Interviewer: The target is large ribosomal subunit protein uL18 from Bacteroides fragilis: MTTKIERRIKIKYRVRNKVSGTAARPRMSVFRSNKQIYVQIIDDLSGKTLAAASSLGMTEKLPKKEVAAKVGEIIAKKAQEAGITTVVFDRNGYLYHGRVKEVADAARNGGLKF

The starting antibody Fv, numbered sequentially along each chain, heavy (HC) and light (LC), is: VH: QVQLQESGPGLVKPSETLSLTCTVSGFSVDSGYWHWVRQAPGKGLEWLGVIYANGFTKYNTPFTSRLTISVDTSKNQFSLKLSSVTAADTAVYYCARSDTMGIEHWGQGTLVTVSS VL: EIVLTQSPDFQSVTPKEKVTITCRASQSVSFFLHWYQQKPDQSPKLLIKHATTLASGIPSRFSGSGSGTDFTLTINSLEAEDAATYYCQQDRSLPYTFGQGTKLEIK

Modelled complex:
């Protein structure tokens, strides 16, 4: 009965239950599609997105991992300009490798702690 | 479609406060980063400051003591107040929006003249 | 504060020719460099984001290149409507800064 999609949904909910963001330590959430990668920093108590970055609009032909690294660098810059230095990472049920890992590594190199 | 429109007095006396409002349509002021940029006649562009979704503001160094940027979510507007103006503050003032990559949306600009 | 220096300040050009405008940063801005076009009595318009990415609705004759401290805006085949002032802008570090501008006129 459990499909790959249903299993990923269950993992996503389980991770979400253990990971919640506040204003002091907001949640950095990653969403990945076949063509795009999106990152948000969310204060779950207020429901506000405090910073966001995505690959949307990037027309340059680059390896997907390089695009992910750029998005990670952007989100780290945007977050710190808004006074956010520490986050809780939420990989949304994706495995910690590939583009998801590249975003996280670039964000850490950019100065975010998580 | 995002549209931004500046409004406010076109003439301000020296030492008074310049006050402008940007009315936003097509998007919520709760989304994105909202900027003020000015351009003195015949001169280049000067970034004044920005307000973020969490209400945090950042101002260009010369303006930190005189500039206030604020948001009114009920009217979908954000505003600029620049105190103690002089003739050097005469410029076209633009409100603008960015999210991830550059400043994509600009108002049409409004000229504010500081004169007796 | 990061100073952006554009070259040239002014250029008179013939339609259909290739135009190159440069922007040099006083310290690295990585890829956080954007290009804007401003026609007389109009608002600035975003052309290139993050050094190389064409903004929505911008003709393909515009392109950007570079990273770090040296950046180039290229117009491959100039059209009459491209007469304008062009600005580079960095948002790597606060305060955000603009170059002094490059004015293009048509011969």
């Amino acid at each position: 009965m459990t499909t790959k999609i249903e299993r990923r949904i269950k993992i996503k909910y389980r991770v979400r239950n253990k990971v919640s963001g506040t204003a002091a330590r907001p949640r950095m959430s990653v969403f990945r599609s076949n063509k795009q990668i999106y990152v948000q920093i969310i204060d779950d108590l207020s429901g506000k997105t405090l910073a966001a970055a995505s690959s949307l609009g990037m027309t340059e032909k680059l390896p997907k991992k390089e695009v992910a690294a750029k998005v990670g660098e952007i989100i780290a810059k945007k977050a710190q300009e808004a006074g956010i230095t520490t986050v809780v990472f939420d990989r949304n049920g994706y495995l910690y490798h590939g583009r998801v890992k590249e975003v996280a590594d670039a964000a850490r190199n950019g100065g975010l702690k998580f | 479609q995002v549209q931004l429109q500046e409004s406010g007095p076109g003439l301000v006396k020296p030492s008074e406060t310049l006050s402008l409002t940007c009315t936003v349509s097509g998007f919520s002021v709760d989304s994105g980063y909202w900027h003020w940029v000015r351009q003195a006649p015949g001169k280049g562009l000067e970034w004044l400051g920005v307000i973020y979704a969490n209400g945090f503001t950042k101002y260009n160094t010369p303006f930190t003591s005189r500039l206030t940027i604020s948001v009114d979510t009920s009217k979908n507007q954000f505003s600029l107040k620049l105190s103690s103006v002089t003739a050097a503050d005469t410029a076209v003032y633009y409100c603008a929006r960015s999210d991830t990559m550059g400043i994509e949306h600009w108002g049409q600009g409004t000229l504010v003249t500081v004169s007796s | 504060e990061i100073v952006l220096t554009q070259s040239p300040d002014f250029q008179s050009v013939t339609p259909k020719e290739k135009v190159t405008i440069t922007c040099r940063a006083s310290q690295s801005v990585s890829f956080f460099l954007h290009w804007y076009q401003q026609k007389p009595d109009q608002s600035p318009k975003l052309l290139i984001k993050h050094a190389t990415t064409l903004a929505s609705g911008i003709p393909s004759r515009f392109s950007g290149s570079g990273s770090g401290t040296d950046f180039t805006l290229t117009i491959n085949s100039l059209e009459a409507e491209d007469a304008a002032t062009y600005y580079c802008q960095q948002d790597r570090s606060l305060p955000y800064t603009f170059g002094q501008g490059t004015k293009l006129e048509i011969k």

All structures and binding effects here are computed predictions, not measurements.

The first candidate is HC M101Y + LC T53S. The methionine rests on target M58, and the threonine grazes target G57 through T59. What happens?

Designer: The modelled interaction gets stronger, making this the template, the design we build on. HC Y101 contacts target I74 and K77 and hydrogen-bonds to target E81 and the K78 backbone, while LC S53 bonds to target E60. Either mutation could be responsible.

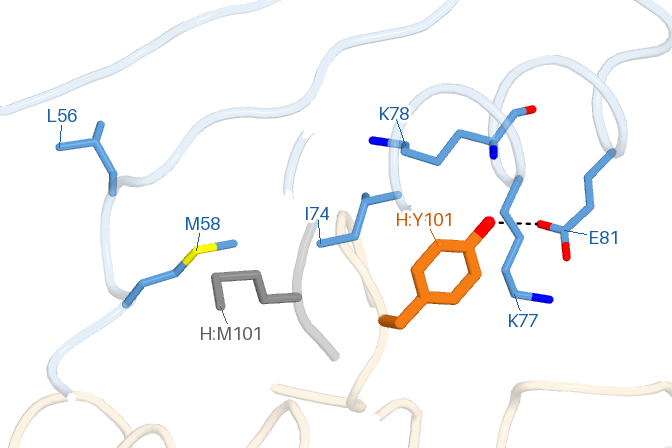
HC M101Y near target M58, I74, K78 and E81, with the old side chain gray, the new orange and target residues blue. Each close-up shows one of several predicted models, with close polar atoms joined by dashes; some don't hold up in repeat predictions, and the text doesn't count them.

Interviewer: Taking residues without a chain label as the target's, what about HC N54Y + LC F31N + LC F32M? The asparagine grazes A82; the phenylalanines cover K70, E73, I74 and K77.

Designer: The calculation strongly disfavors it and finds no reliable placement. That helix may need the broad aromatic surfaces.

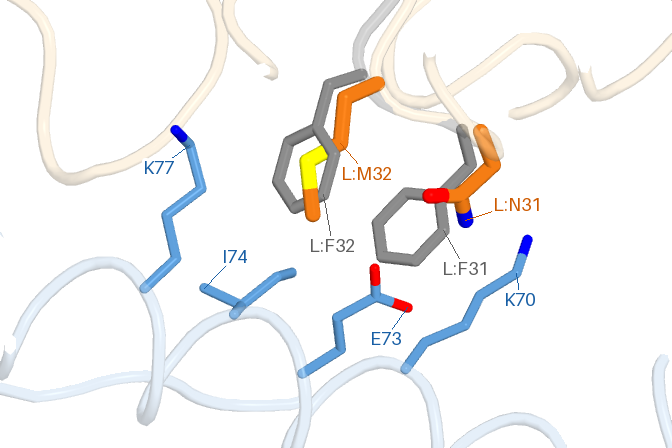
LC F31N + LC F32M overlaid on the template pose, beside K70, E73, I74 and K77.

Interviewer: And HC Y52S + LC F31V? The tyrosine lies against E81, the phenylalanine against K70, E73 and I74.

Designer: Predicted binding is far worse, and the pose is uncertain. Shrinking both rings probably sacrifices packing.

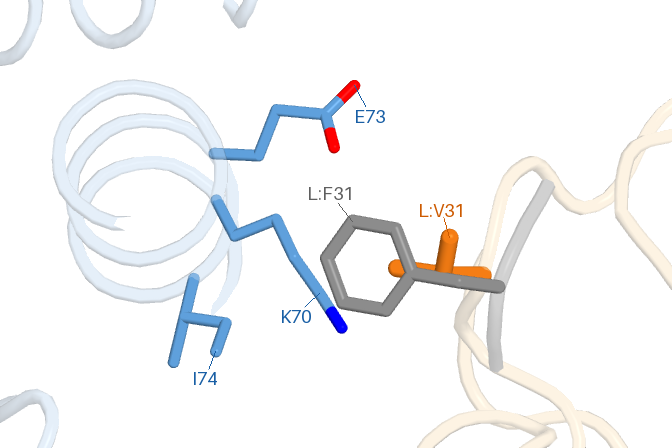
LC F31V beside K70, E73 and I74.

Interviewer: HC Y101D + LC T52W replaces the tyrosine spanning I74 to E81 and a threonine bonded to E60. The result?

Designer: Modelled binding hardly changes, so the template stays. The aspartate only grazes K78, but the tryptophan covers E60 and K70, perhaps compensating.

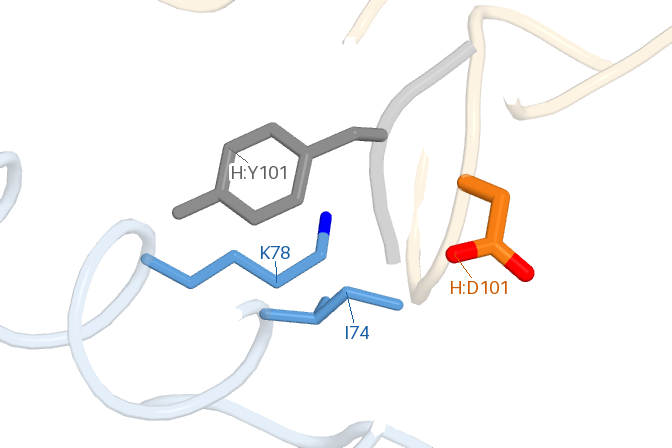
HC Y101D near I74 and K78, with the template overlaid on the new pose.

Interviewer: What of HC Y33R + LC S30A + LC T52H + LC S53N? The tyrosine skims K78 and E81, LC S30 bonds to E73, and the other two bond to E60.

Designer: It is heavily disfavored by the calculation, with no dependable pose. Removing three hydroxyls that pair with glutamates could contribute.

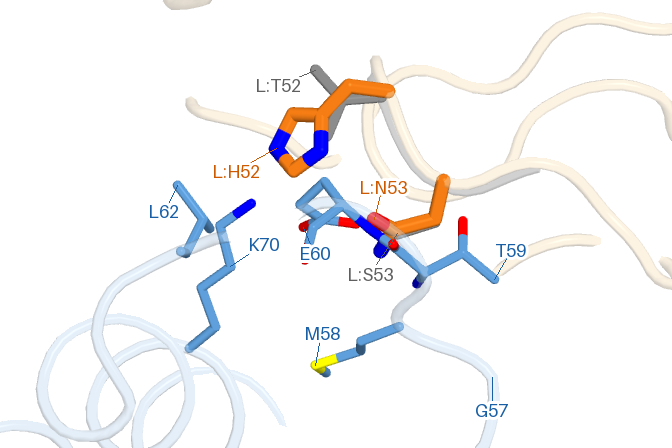
LC T52H + LC S53N overlaid on the template pose, near T59 and E60.

Interviewer: Consider HC Y52F + HC F56R + HC D99G + HC T100E. The tyrosine contacts E81, which the phenylalanine grazes; the aspartate salt-bridges K78; the threonine skims I74 and K78.

Designer: This is predicted to bind better and becomes the template. HC E100 lies along A52 through S54, hydrogen-bonding to the serine's backbone and side chain. HC F52 covers E81 and A82, HC R56 reaches G83, and the HC G99 backbone bonds to K78. HC Y101 trades several helix contacts for a bond to the S54 backbone. Gripping that strand plausibly outweighs the lost salt bridge.

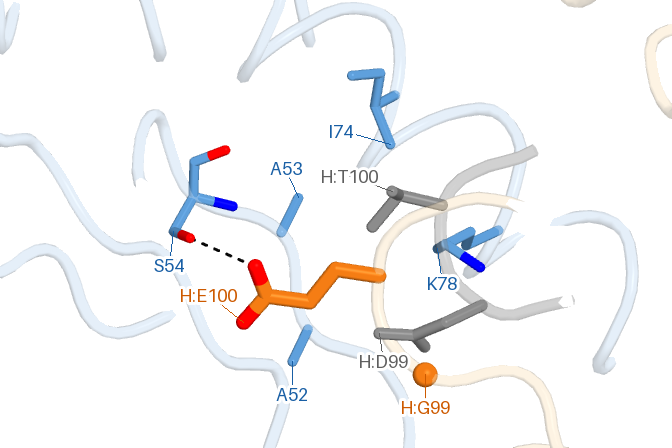
HC D99G + HC T100E beside A52, A53, S54 and K78.

Interviewer: How about HC E100R + LC F31V + LC F32H, changing that strand contact and both rings on the K70 to K77 stretch?

Designer: The modelled interaction gets much weaker, and no trustworthy pose emerges. Arginine cannot accept hydrogen bonds as glutamate does, though losing the phenylalanines might suffice.

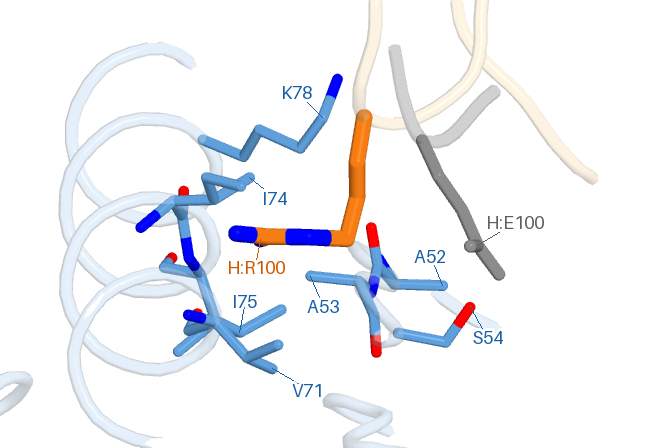
HC E100R overlaid on the template pose, near A53, S54 and K78.

Interviewer: And HC F52N + HC E100L, where the ring covers E81 and A82 and the glutamate holds S54?

Designer: The calculation disfavors it. Asparagine makes no lasting contact, and leucine keeps only A53. Both the lost packing and the lost S54 bonds may matter.

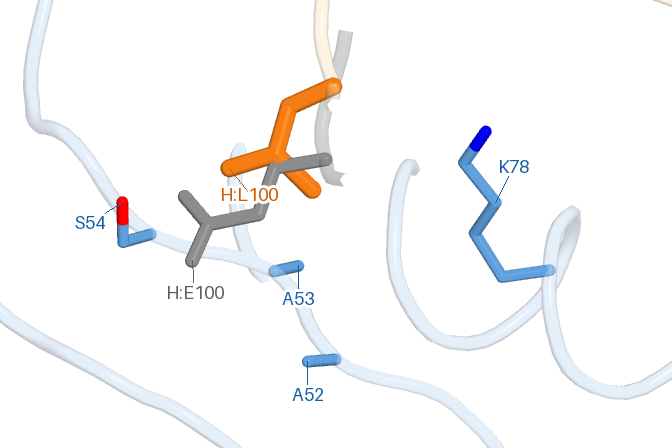
HC E100L beside A52, A53 and S54.

Interviewer: Take HC N54D + HC Y101V + LC S30N + LC L54T. The original residues bond to the A82 backbone, bond to the S54 backbone, graze E73 and bond to T59, respectively.

Designer: It is predicted to bind far worse. LC N30 gains a hydrogen bond to E73, but the other three bonds disappear, apparently a poor trade.

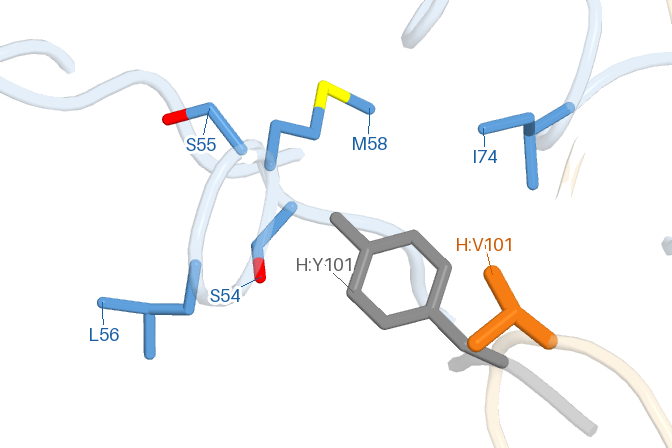
HC Y101V near S54, M58 and I74.

Interviewer: What about HC D30T + LC F31L + LC L54T + LC D91E? The aspartates salt-bridge K48 and K77, the phenylalanine covers K70, E73 and I74, and the leucine's backbone bonds to T59.

Designer: Modelled binding weakens. Both salt bridges and the T59 bond go, and LC L31 reaches only K70. LC E91 keeps its charge and backbone bond, so side-chain length may matter for pairing with K77.

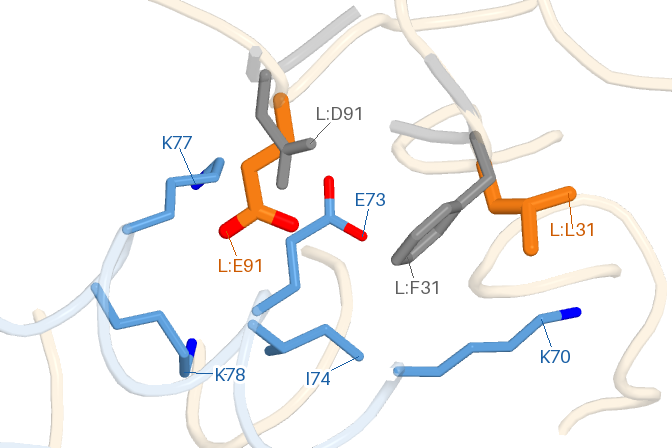
LC F31L + LC D91E beside K70, E73, I74 and K77.

Interviewer: In HC A53V + HC I103F, the alanine touches L50 and bonds through its backbone to K48, while the isoleucine has no stable contact. How does that fare?

Designer: The calculation favors it, and both mutations enter the template. Valine nestles against K48 and L50, plausibly adding nonpolar contact. HC F103 stays off the target, so contacts cannot explain any contribution from it.

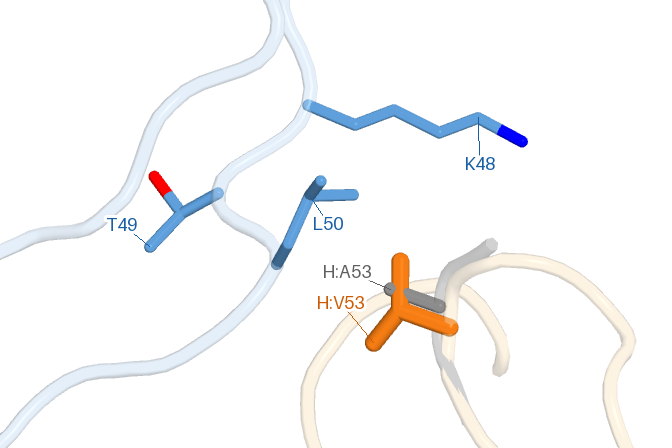
HC A53V beside K48, T49 and L50.

Interviewer: HC G32A + HC S98E + LC A55E changes three residues without lasting target contacts. Any effect?

Designer: Predicted binding improves, and all three carry forward. Only HC E98 engages the target, forming a salt bridge with K78 that may outweigh repulsion from nearby E81. Elsewhere, HC Y33 and LC Y96 gain hydrogen bonds, while HC D30 loses its salt bridge.

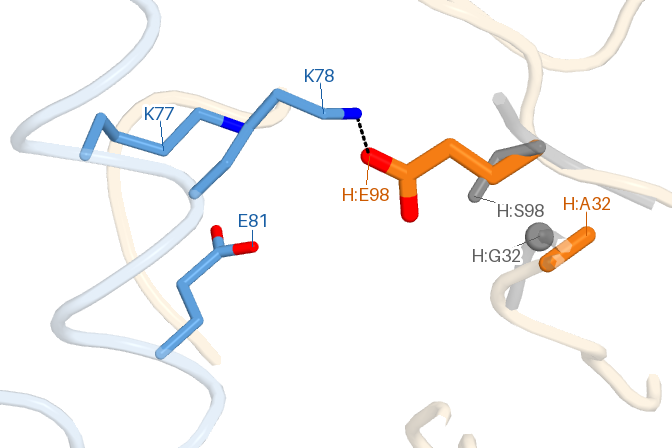
HC G32A + HC S98E with K77, K78 and E81.

Interviewer: And HC F52Y + HC Y101D? The phenylalanine covers E81 and A82; the tyrosine touches I74 and bonds to the S54 backbone.

Designer: The calculation is about even, leaving the template unchanged. HC Y52 keeps the packing and adds a bond to the E81 backbone, possibly offsetting HC D101's faint contacts.

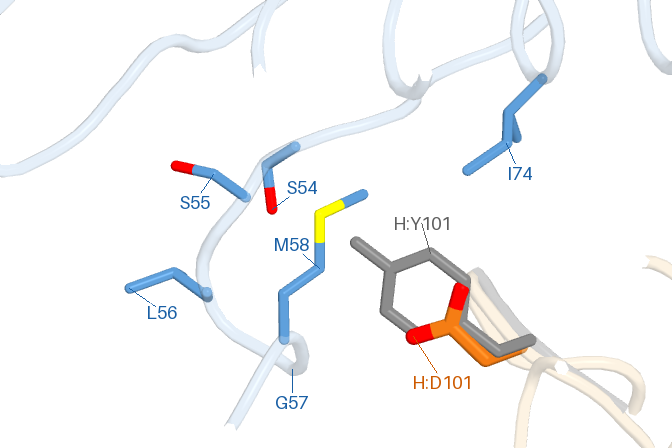
HC Y101D near S54, G57 and I74.

Interviewer: Consider HC Y33F + HC F52Y + HC R56H + LC S30Y. The tyrosine bonds to the L50 and K78 backbones, the phenylalanine covers E81 and A82, the arginine contacts A82 and G83, and the serine bonds to E73.

Designer: The modelled interaction is far weaker. HC Y52 and HC H56 make hydrogen bonds, but HC F33 only packs, LC Y30 loses E73, and the K78 salt bridge disappears. Lost polar contacts are the likely cost.

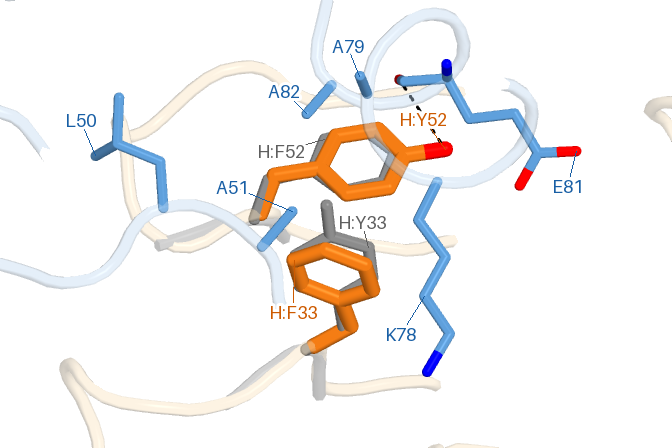
HC Y33F + HC F52Y beside L50, K78, E81 and A82.

Interviewer: What of HC Y101T + LC T52N + LC D91W + LC R92Y? In order, the old residues contact S54 and I74, touch E60, salt-bridge K77, and skim K77 and E81.

Designer: It is predicted to bind worse. Tryptophan spreads across I74, K77 and K78, and asparagine bonds to E60, but HC T101 disengages and both lysines lose their salt bridges. Bulk seems a poor substitute for charge here.

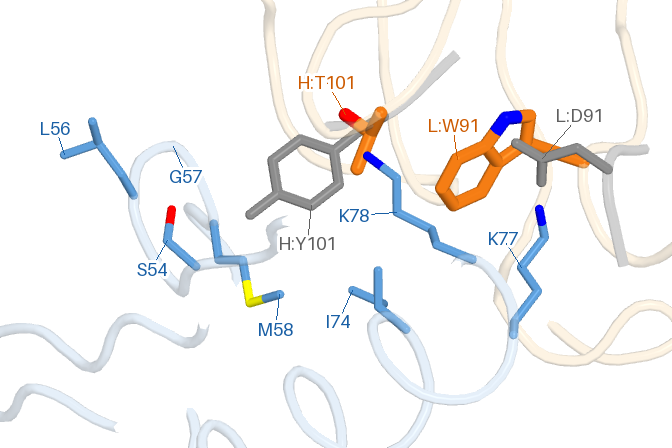
HC Y101T + LC D91W near S54, I74, K77 and K78.

Interviewer: And HC N54Y + LC R92H? The asparagine bonds to the A82 backbone; the arginine skims K77 and E81.

Designer: It is disfavored by the calculation, although tyrosine reaches A23, K48 and L50 and bonds to D43 and S46. Histidine remains peripheral. The A82 backbone loses its bonds from both HC N54 and HC R56, which may matter more than the added surface.

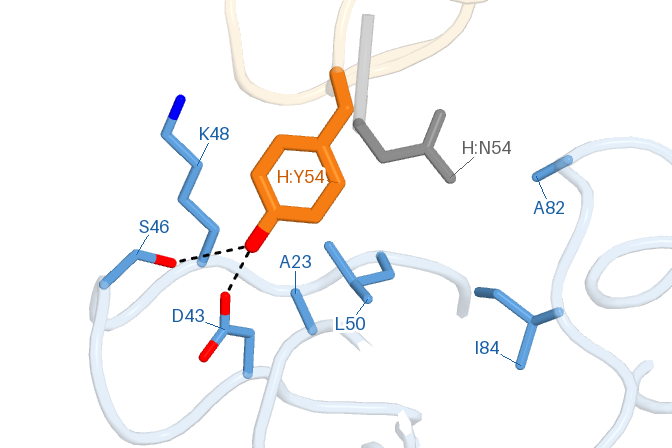
HC N54Y among D43, S46, K48, L50 and A82.

Interviewer: How about HC V53F + LC F32Y + LC K49G? Valine touches K48 and L50, phenylalanine covers E73, I74 and K77, and the framework lysine meets G57.

Designer: Predicted binding gets much worse. HC F53 contacts L50, A82 and I84, LC Y32 bonds to E73 but leaves I74, and glycine loses G57. The larger rings may disturb their neighbors, since HC R56 and LC S30 lose hydrogen bonds.

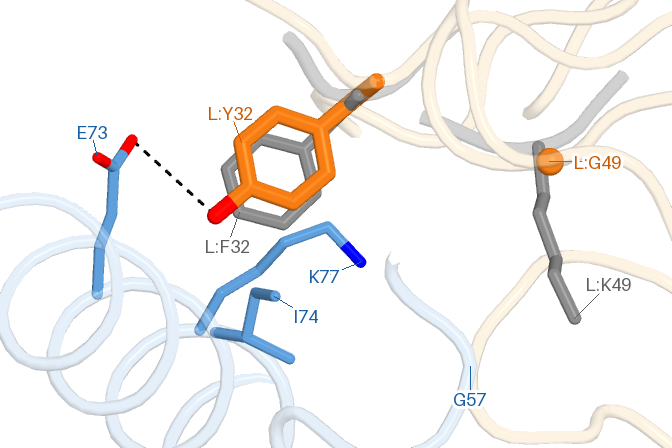
LC F32Y + LC K49G beside G57, E73, I74 and K77.

Interviewer: Which design comes out best?

Designer: The template completed by HC G32A + HC S98E + LC A55E, predicted to bind far better than the start: VH: QVQLQESGPGLVKPSETLSLTCTVSGFSVDSAYWHWVRQAPGKGLEWLGVIFVNGRTKYNTPFTSRLTISVDTSKNQFSLKLSSVTAADTAVYYCAREGEYGFEHWGQGTLVTVSS VL: EIVLTQSPDFQSVTPKEKVTITCRASQSVSFFLHWYQQKPDQSPKLLIKHATSLESGIPSRFSGSGSGTDFTLTINSLEAEDAATYYCQQDRSLPYTFGQGTKLEIK

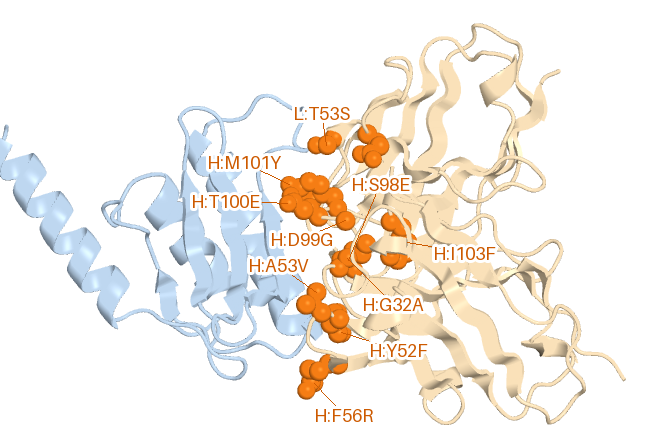
The final complex, with the target pale blue, the binder pale orange and side chains that differ from the start as orange spheres.

Interviewer: What does this target want from a binder?

Designer: The predictions favor phenylalanines at LC 31 and 32 against the helix around I74, an aromatic ring at HC 52 over E81 and A82, and a compact nonpolar residue at HC 53 beside L50. They favor carboxylates at LC D91 for K77, HC E98 for K78 and HC E100 for S54. Hydrogen bonds complete the interface: HC Y33, HC N54 and HC R56 to target backbone, LC S30 to E73, and LC Y96 to K77 and E81.

They disfavor candidates that shrink those rings, remove those charges or exchange those hydrogen bonds for bulk. HC 101 looks more negotiable, tolerating aspartate in two combinations. Because every candidate combines mutations, each single-position preference remains an inference.